The binder covers a mostly nonpolar surface of a bacterial ABM domain-containing protein, where helices lead through a loop into a strand. Leucine, valine and proline make up much of this patch, with a few charged side chains among them. The binder is a nanobody, a single antibody domain with three variable loops (CDR1, CDR2 and CDR3) on a supporting framework. All structures and outcomes described here are computed predictions, and none has been measured.

Target sequence: MSTVKSAERHIICEVRGQAAHRARVEELLLELVGPARAEAGCLYYDLYQQSDEPDTFYIVDGWASAEAVAEHAEHPNVTKVVERLLPLLEVPLKVTTSNRVSDPA

Starting binder: QVQLQESGGGLVQPGGSLRLSCAASGFTIRDYAMSWVRQAPGEGREWVSTIVVKLDYIFYAKSVKGRFTIARDNVKNTLYLLMDSLKSDDTAVYYCAKSDPFYYWQYDSWGQGTQVTVSS

Computed backbone of the complex, before any changes:
Amino acid sequence: MSTVKSAERHIICEVRGQAAHRARVEELLLELVGPARAEAGCLYYDLYQQSDEPDTFYIVDGWASAEAVAEHAEHPNVTKVVERLLPLLEVPLKVTTSNRVSDPA
Amino acid sequence: QVQLQESGGGLVQPGGSLRLSCAASGFTIRDYAMSWVRQAPGEGREWVSTIVVKLDYIFYAKSVKGRFTIARDNVKNTLYLLMDSLKSDDTAVYYCAKSDPFYYWQYDSWGQGTQVTVSS
């Protein structure tokens, strides 16, 4: 029986870029991946591009605790990248928080 | 305690204008993203506009771009929506909503809404 799952926070972030800025959006999002994976509370941090709508990206990331998410969200690297990202987006970022239901593989 | 209170709705003719207000208390709007979201009868909620207050970045839905203006007064801790060139399709309850401005952006607080009715 796992109690670690109840502390975890799992996130899907949808990023809709403006068509003219797709490549720059991808570059900026990739800058987040390495540093995020190195944070102590990061379980995984993966970037995807939607197959049918290539201007749309998803970040799918998992964190050990709500505190780890808060530390990540306040990280200077994240805030700096987001500031550069916002003018390139079609709509605001859409963030969905989820709980793990299945056990880890 | 976070509270959002919308006002300024009403009945208006097509082509008319309204200014909606959203008074915020229990938090400082400067630290957040603030949004207007509307719901027409029998419809789901439709995003209208967002301002990332600290960075002064503004987004509009295509259906309102060029007609609506989102604004804020940090001293009064109040969000505004200036609506011009109103159409019958703009008839809805308008809600003010609060969210985290950066990585973790989702609505965590909503107002009670204010009714806007556009009819001839």
């Amino acid at each position: 029986m796992s109690t670690v799952k109840s502390a975890e926070r799992h996130i899907i972030c949808e990023v809709r870029g403006q068509a003219a800025h797709r490549a720059r959006v991808e570059e900026l999002l990739l800058e987040l991946v390495g540093p995020a994976r190195a944070e102590a509370g990061c379980l995984y941090y993966d970037l995807y591009q939607q197959s049918d709508e290539p201007d749309t990206f998803y970040i799918v990331d998992g964190w050990a605790s709500a505190e780890a998410v808060a530390e990540h969200a306040e990280h200077p690297n994240v805030t700096k990248v987001v500031e550069r990202l916002l003018p390139l987006l079609e709509v605001p970022l859409k963030v969905t928080t989820s709980n793990r239901v299945s056990d880890p593989a | 305690q976070v509270q959002l209170q919308e006002s300024g709705g009403g009945l208006v003719q097509p082509g008319g204008s309204l200014r909606l207000s959203c008074a915020a208390s229990g938090f400082t709007i400067r630290d957040y993203a603030m949004s207007w979201v509307r719901q027409a009868p029998g419809e789901g909620r439709e995003w209208v506009s967002t301002i990332v207050v600290k960075l002064d970045y503004i987004f509009y839905a295509k259906s309102v771009k060029g007609r609506f203006t989102i604004a804020r007064d940090n001293v009064k801790n109040t969000l505004y929506l200036l609506m011009d060139s109103l159409k019958s399709d703009d008839t809805a309850v308008y809600y003010c909503a609060k969210s985290d401005p950066f990585y973790y952006w989702q609505y965590d607080s909503w107002g009670q809404g204010t009714q806007v009715t556009v009819s001839s």

Residues are numbered sequentially along each chain, without an antibody numbering scheme. At the start, the binder's V52, L55, Y57 and F59, all in CDR2, lie along the target from E83 to P92, and its framework residue W47 also meets P92. Binder residues 102 to 106, in CDR3, spread across the helices and strands nearby. Each step makes one or two replacements in the parent, the best design so far, and is judged against it.

Step 1, Y57V, is expected to help. The binder's tyrosine rests against target L86 and P87 at the end of a helix, and valine reaches both with a much smaller side chain. This suggests that a compact nonpolar group suits the spot, although the contacts alone do not explain the gain, and binder Q106 even loses its hydrogen bond to target T97. The variant becomes the parent.

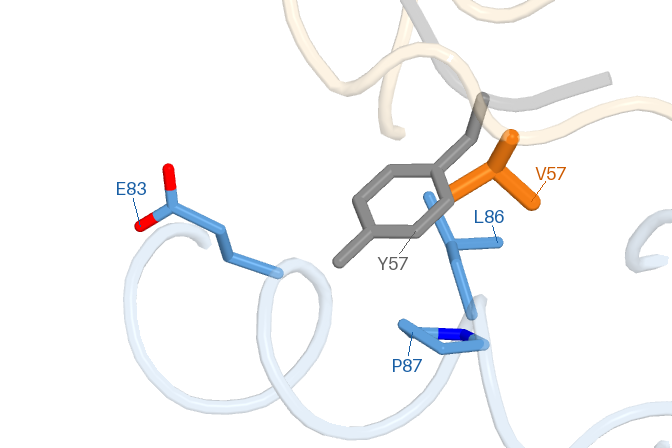
Y57V beside target E83, L86 and P87, with the old side chain in gray, the new one in orange and target residues in blue. These views use one predicted model apiece and draw its polar contacts as dashes; a bond that most other predictions lack is treated as absent in the text.

In step 2, F59Y is expected to make little difference. Both rings lie against the target loop at L89, E90, V91 and P92, and tyrosine adds a hydrogen bond to the backbone of target L86. A polar group must give up water to form such a bond, which may cancel the benefit. The parent keeps F59.

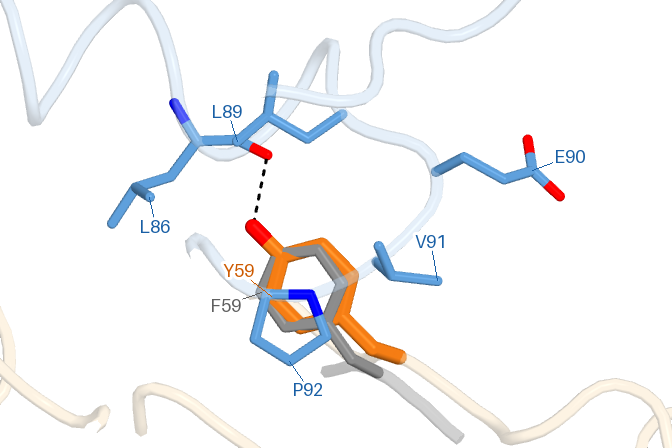
F59Y with target L86 and the loop from L89 to P92.

Step 3 pairs L55Y with W105S, and the expected effect is about neutral. Tyrosine at binder position 55 touches target E83, as leucine does. Binder W105, which in this parent leans on target V95, gives way to a serine that hydrogen bonds to the backbone of the same residue. One kind of contact may offset the other, but the two replacements cannot be judged separately. Neither is kept.

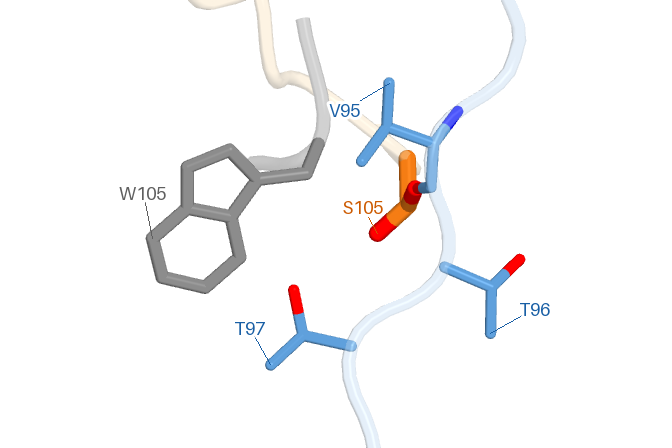
W105S alongside target V95, T96 and T97.

F59V, in step 4, is expected to hurt badly. Phenylalanine spans the target loop from L89 to P92, whereas the valine variant cannot be placed on the target with any confidence. There are thus no reliable new contacts to inspect, but a reasonable inference is that valine is too short to cover the surface that the ring does. F59 stays.

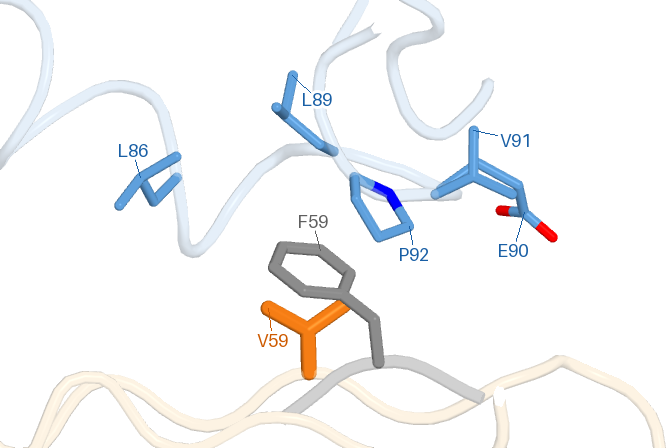
F59V with target L86, L89, E90, V91 and P92.

Step 5 makes Y104L, which is expected neither to help nor to hurt. In this parent, binder Y104 sits against target L86, P92 and L93, and leucine retains only the contact with P92. Since the smaller footprint costs little, an aromatic ring appears dispensable here. The parent is unchanged.

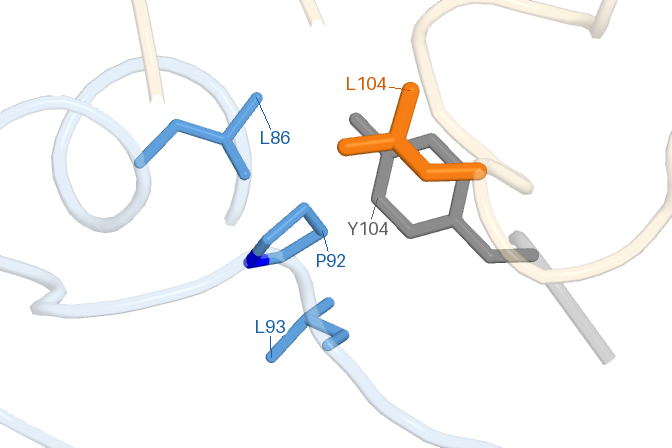
Y104L near target L86, P92 and L93.

The replacement in step 6, F59R, is expected to hurt severely. The ring's packing on the target loop is replaced by no dependable arrangement of the two proteins. Arginine has ample length, so reach alone seems insufficient. Its flexible, charged side chain is probably a poor substitute for a flat ring against leucine, valine and proline, even with target E90 nearby. It is set aside.

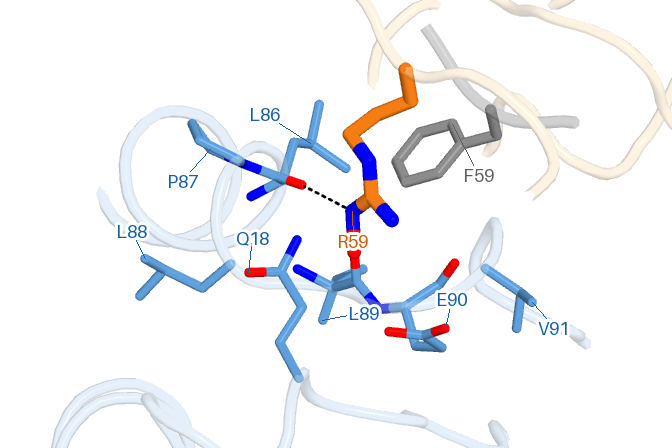
F59R with target Q18 and the stretch from L86 to V91.

At step 7, W105Y is expected to help. The binder's tryptophan contacts target V95, while tyrosine lies against the neighboring K94. The long hydrocarbon stem of a lysine offers a good surface for a ring, and the smaller ring may settle more easily along the strand in this version of CDR3. Y105 joins V57 in the parent.

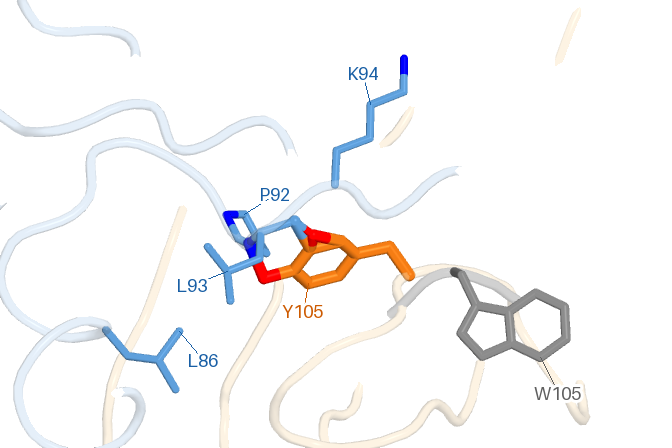
W105Y with target L86, P92, L93 and K94, the old binder superimposed on the new pose.

Step 8 combines F59Y and Y104M, and together they are expected to help. Binder Y59 keeps the ring's contacts with the target loop and exchanges packing on target L86 for a hydrogen bond to its backbone. Binder Y104, which by now only grazes target V69 and V95, becomes a methionine lying against target L86 and P92. Elsewhere, binder Q106 gains a hydrogen bond to the backbone of target V95, and binder F102 loses touch with target T79.

A flexible nonpolar chain plausibly fits well between leucine and proline. However, F59Y has been tried alone only in an earlier parent, and Y104M has not been tried alone, so the gain belongs to the pair. Both are carried forward.

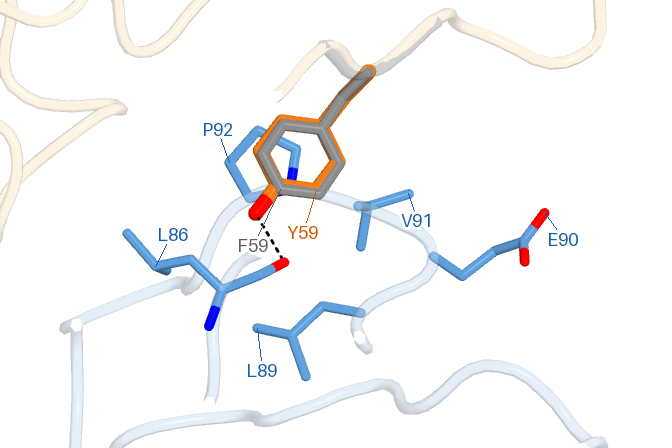
F59Y shown with target L86, L89, E90, V91 and P92.

L55Q and M104E, made together in step 9, are expected to hurt greatly. Glutamine at binder position 55 hardly reaches target E83, which leucine contacts. Glutamate at 104 still meets target P92 but leaves L86, and binder Y105 comes away from target P92 and L93. Holding a charge against a nonpolar patch is a likely cost, though the replacement at 55 may share the blame. Both are dropped.

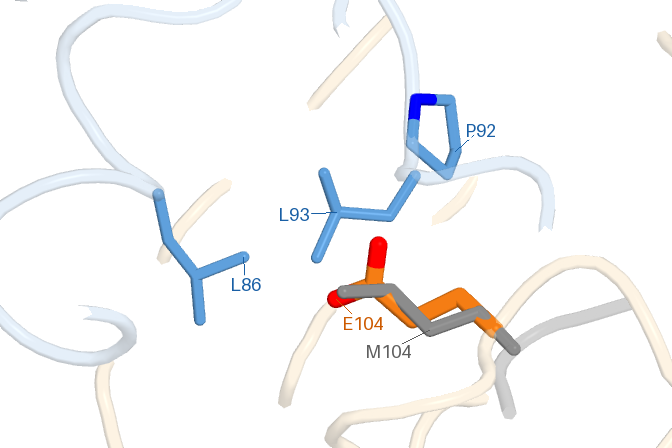
M104E beside target L86, P92 and L93.

With I58K in step 10, no appreciable change is expected. Neither isoleucine nor lysine makes a lasting contact with the target, although the binder residues on both sides do. Side chains along an extended backbone alternate in direction, so position 58 probably faces away from the interface. The parent retains I58.

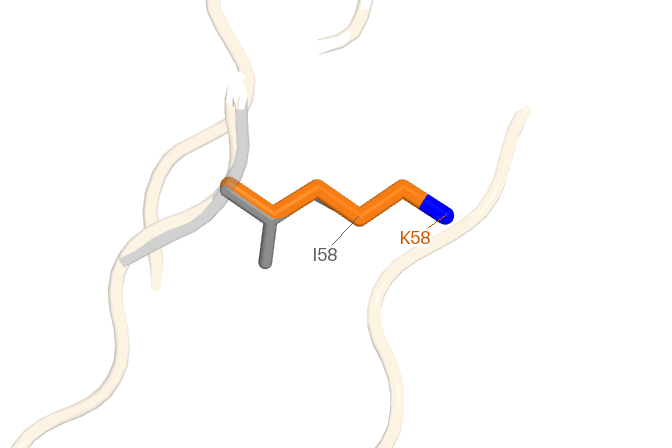
I58K on the binder, with no target residue near enough to be drawn.

Step 11 introduces Y105I, which is expected to hurt. Tyrosine covers target P92, L93 and K94, and isoleucine keeps P92 and K94 but misses L93. New contacts from binder M104 to target L93 and from binder Q106 to target V95 evidently do not compensate. Isoleucine branches right next to the backbone, which may restrict how CDR3 lies along the strand. Y105 remains.

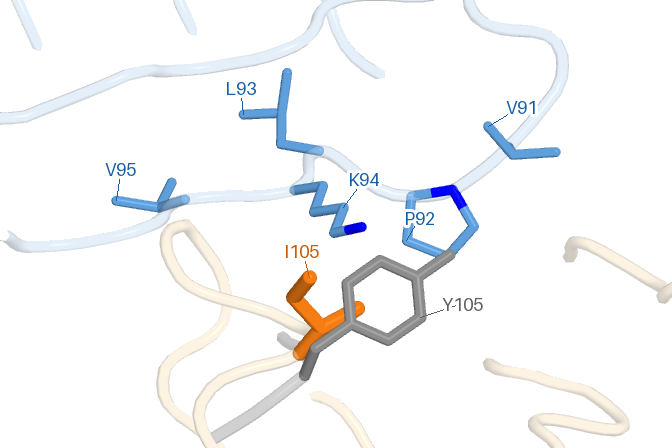
Y105I with the target segment from V91 to V95.

In step 12, the combination of Y59L and F102L is expected to hurt. Leucine at binder position 59 still touches target L89, V91 and P92, but gives up the contact with E90 and the hydrogen bond to the L86 backbone. Binder T50 also parts from target P92. At binder position 102, leucine meets target A73 and V82 just as phenylalanine does. The visible losses point toward position 59, although a cost at 102 cannot be excluded. Neither replacement is adopted.

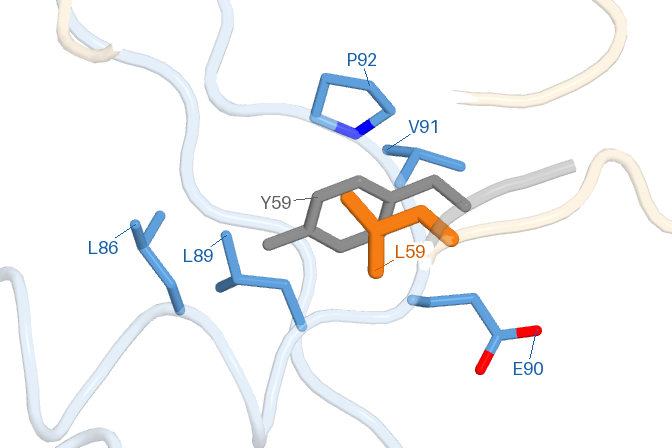
Y59L with target L86 and the loop residues L89 to P92.

Y105S, in step 13, is expected to leave the design about level with the parent. Serine keeps only target K94 of the tyrosine's partners, losing P92 and L93, while binder M104 picks up L93. Serine covers less than isoleucine and yet is tolerated, so lost packing alone cannot explain step 11; side-chain shape or backbone freedom may matter more. The parent stays as it is.

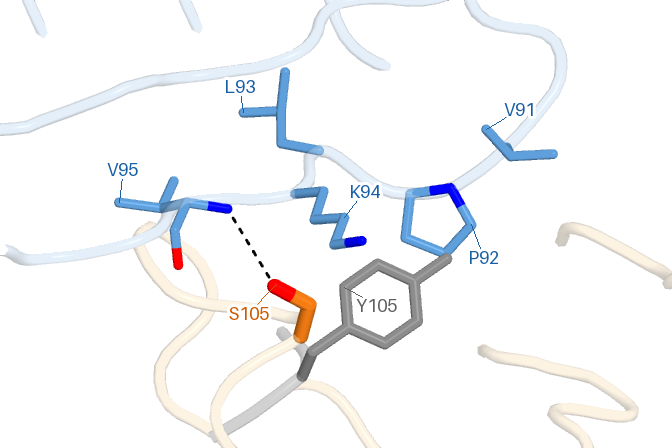
Y105S near target V91, P92, L93, K94 and V95.

Step 14 is V57L, and it is expected to hurt a great deal. Leucine touches the same target residues as valine, L86 and P87, but its neighbors are affected: binder V52 loses target L86, and binder L55 loses target E83. The longer side chain may prop CDR2 away from the helix, so that one added carbon disturbs contacts well beyond its own. V57 is retained.

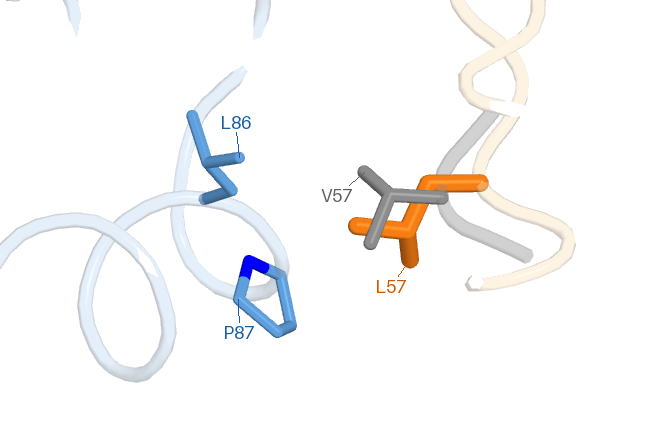
V57L next to target L86 and P87.

In step 15, Y105W is expected to help. Tryptophan maintains the packing against target P92 and K94, and in place of tyrosine's packing on L93 it forms hydrogen bonds to the backbone of both P92 and L93. This reverses step 7, where tyrosine is preferred. The parent has since acquired Y59 and M104, which may position the tryptophan differently, so a preference seen in one background need not hold in another. W105 enters the parent.

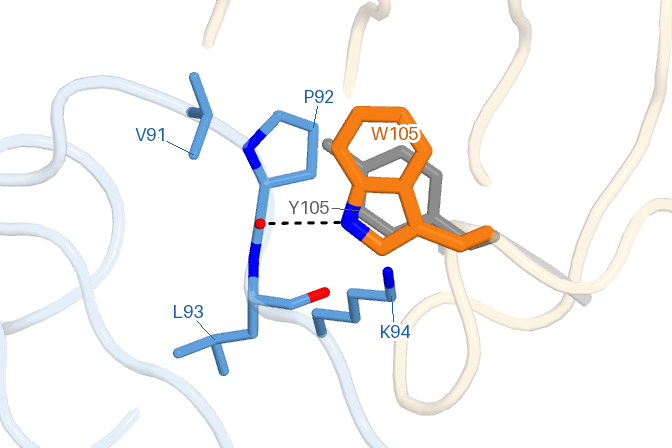
Y105W with target V91, P92, L93 and K94.

V57M, the replacement in step 16, is expected to hurt. Methionine preserves valine's contacts with target L86 and P87, but binder V52 and M104 both separate from L86, and binder L55 from target E83. A new contact between binder W105 and target V91 does not make up the difference. As with leucine, a longer side chain seems to displace its neighbors. The parent keeps valine.

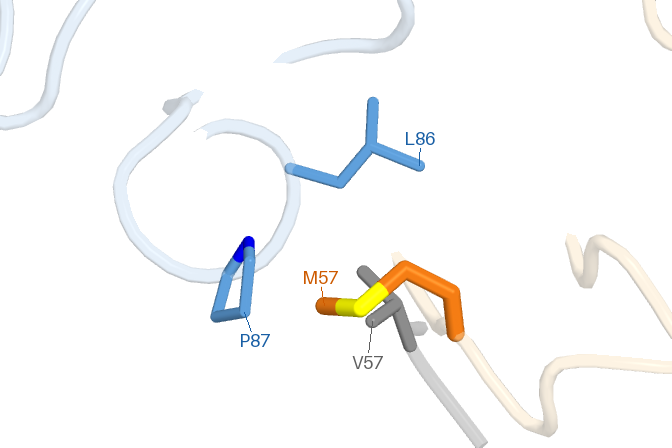
V57M beside target L86 and P87.

For step 17, Y59W, the expected result is much the same as the parent. Tryptophan lies against target L86, E90, V91 and P92, and the hydrogen bond moves from the backbone of L86 to that of L89. Meanwhile, binder V52 and M104 lose contact with target L86, and binder K65 loses its salt bridge to target E90. The larger ring appears to cover the loop adequately, at some expense to its neighbors. Y59 stays.

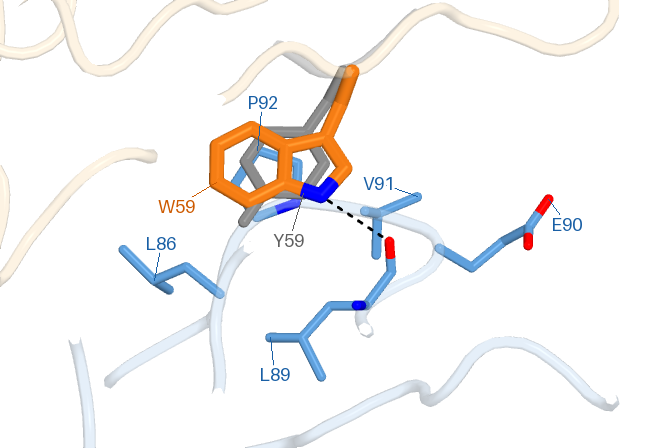
Y59W with target L86, L89, E90, V91 and P92.

The best design overall is the one from step 15. It differs from the start by Y57V, F59Y and Y104M, with position 105 back at tryptophan. It is predicted to be far better than the starting binder, and its interface is modelled with confidence.

Final binder: QVQLQESGGGLVQPGGSLRLSCAASGFTIRDYAMSWVRQAPGEGREWVSTIVVKLDVIYYAKSVKGRFTIARDNVKNTLYLLMDSLKSDDTAVYYCAKSDPFYMWQYDSWGQGTQVTVSS

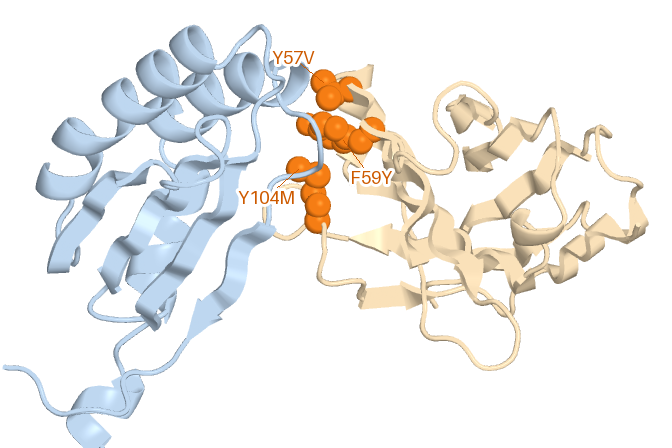
The whole final complex, with the target in pale blue, the binder in pale orange and the side chains that differ from the start as orange spheres.

The predictions favor a binder that gathers nonpolar side chains around target L86 and P92 and hydrogen bonds to the backbone nearby. The clearest requirements lie in CDR2. Binder position 59 calls for an aromatic ring across the target loop, with tyrosine comparable to both phenylalanine and tryptophan. Position 57 does best with compact valine against target L86 and P87, which seems to let binder V52 and L55 reach the helix. Around these, binder W47 and T50 rest on target P92, and binder K65 pairs with target E90, though none of the three has been varied.

In CDR3, the favored design has an uncharged, largely nonpolar residue at 104, here methionine against target L86 and P92. With Y59 and M104 present, tryptophan is the preferred residue at 105, where it joins binder Q106 in hydrogen bonding to the target backbone between P92 and V95. The predictions argue against valine or arginine at 59, the longer leucine, methionine or tyrosine at 57, and isoleucine at 105. They also disfavor glutamate at 104 and leucine at 59, with less certainty because each is seen only alongside another replacement.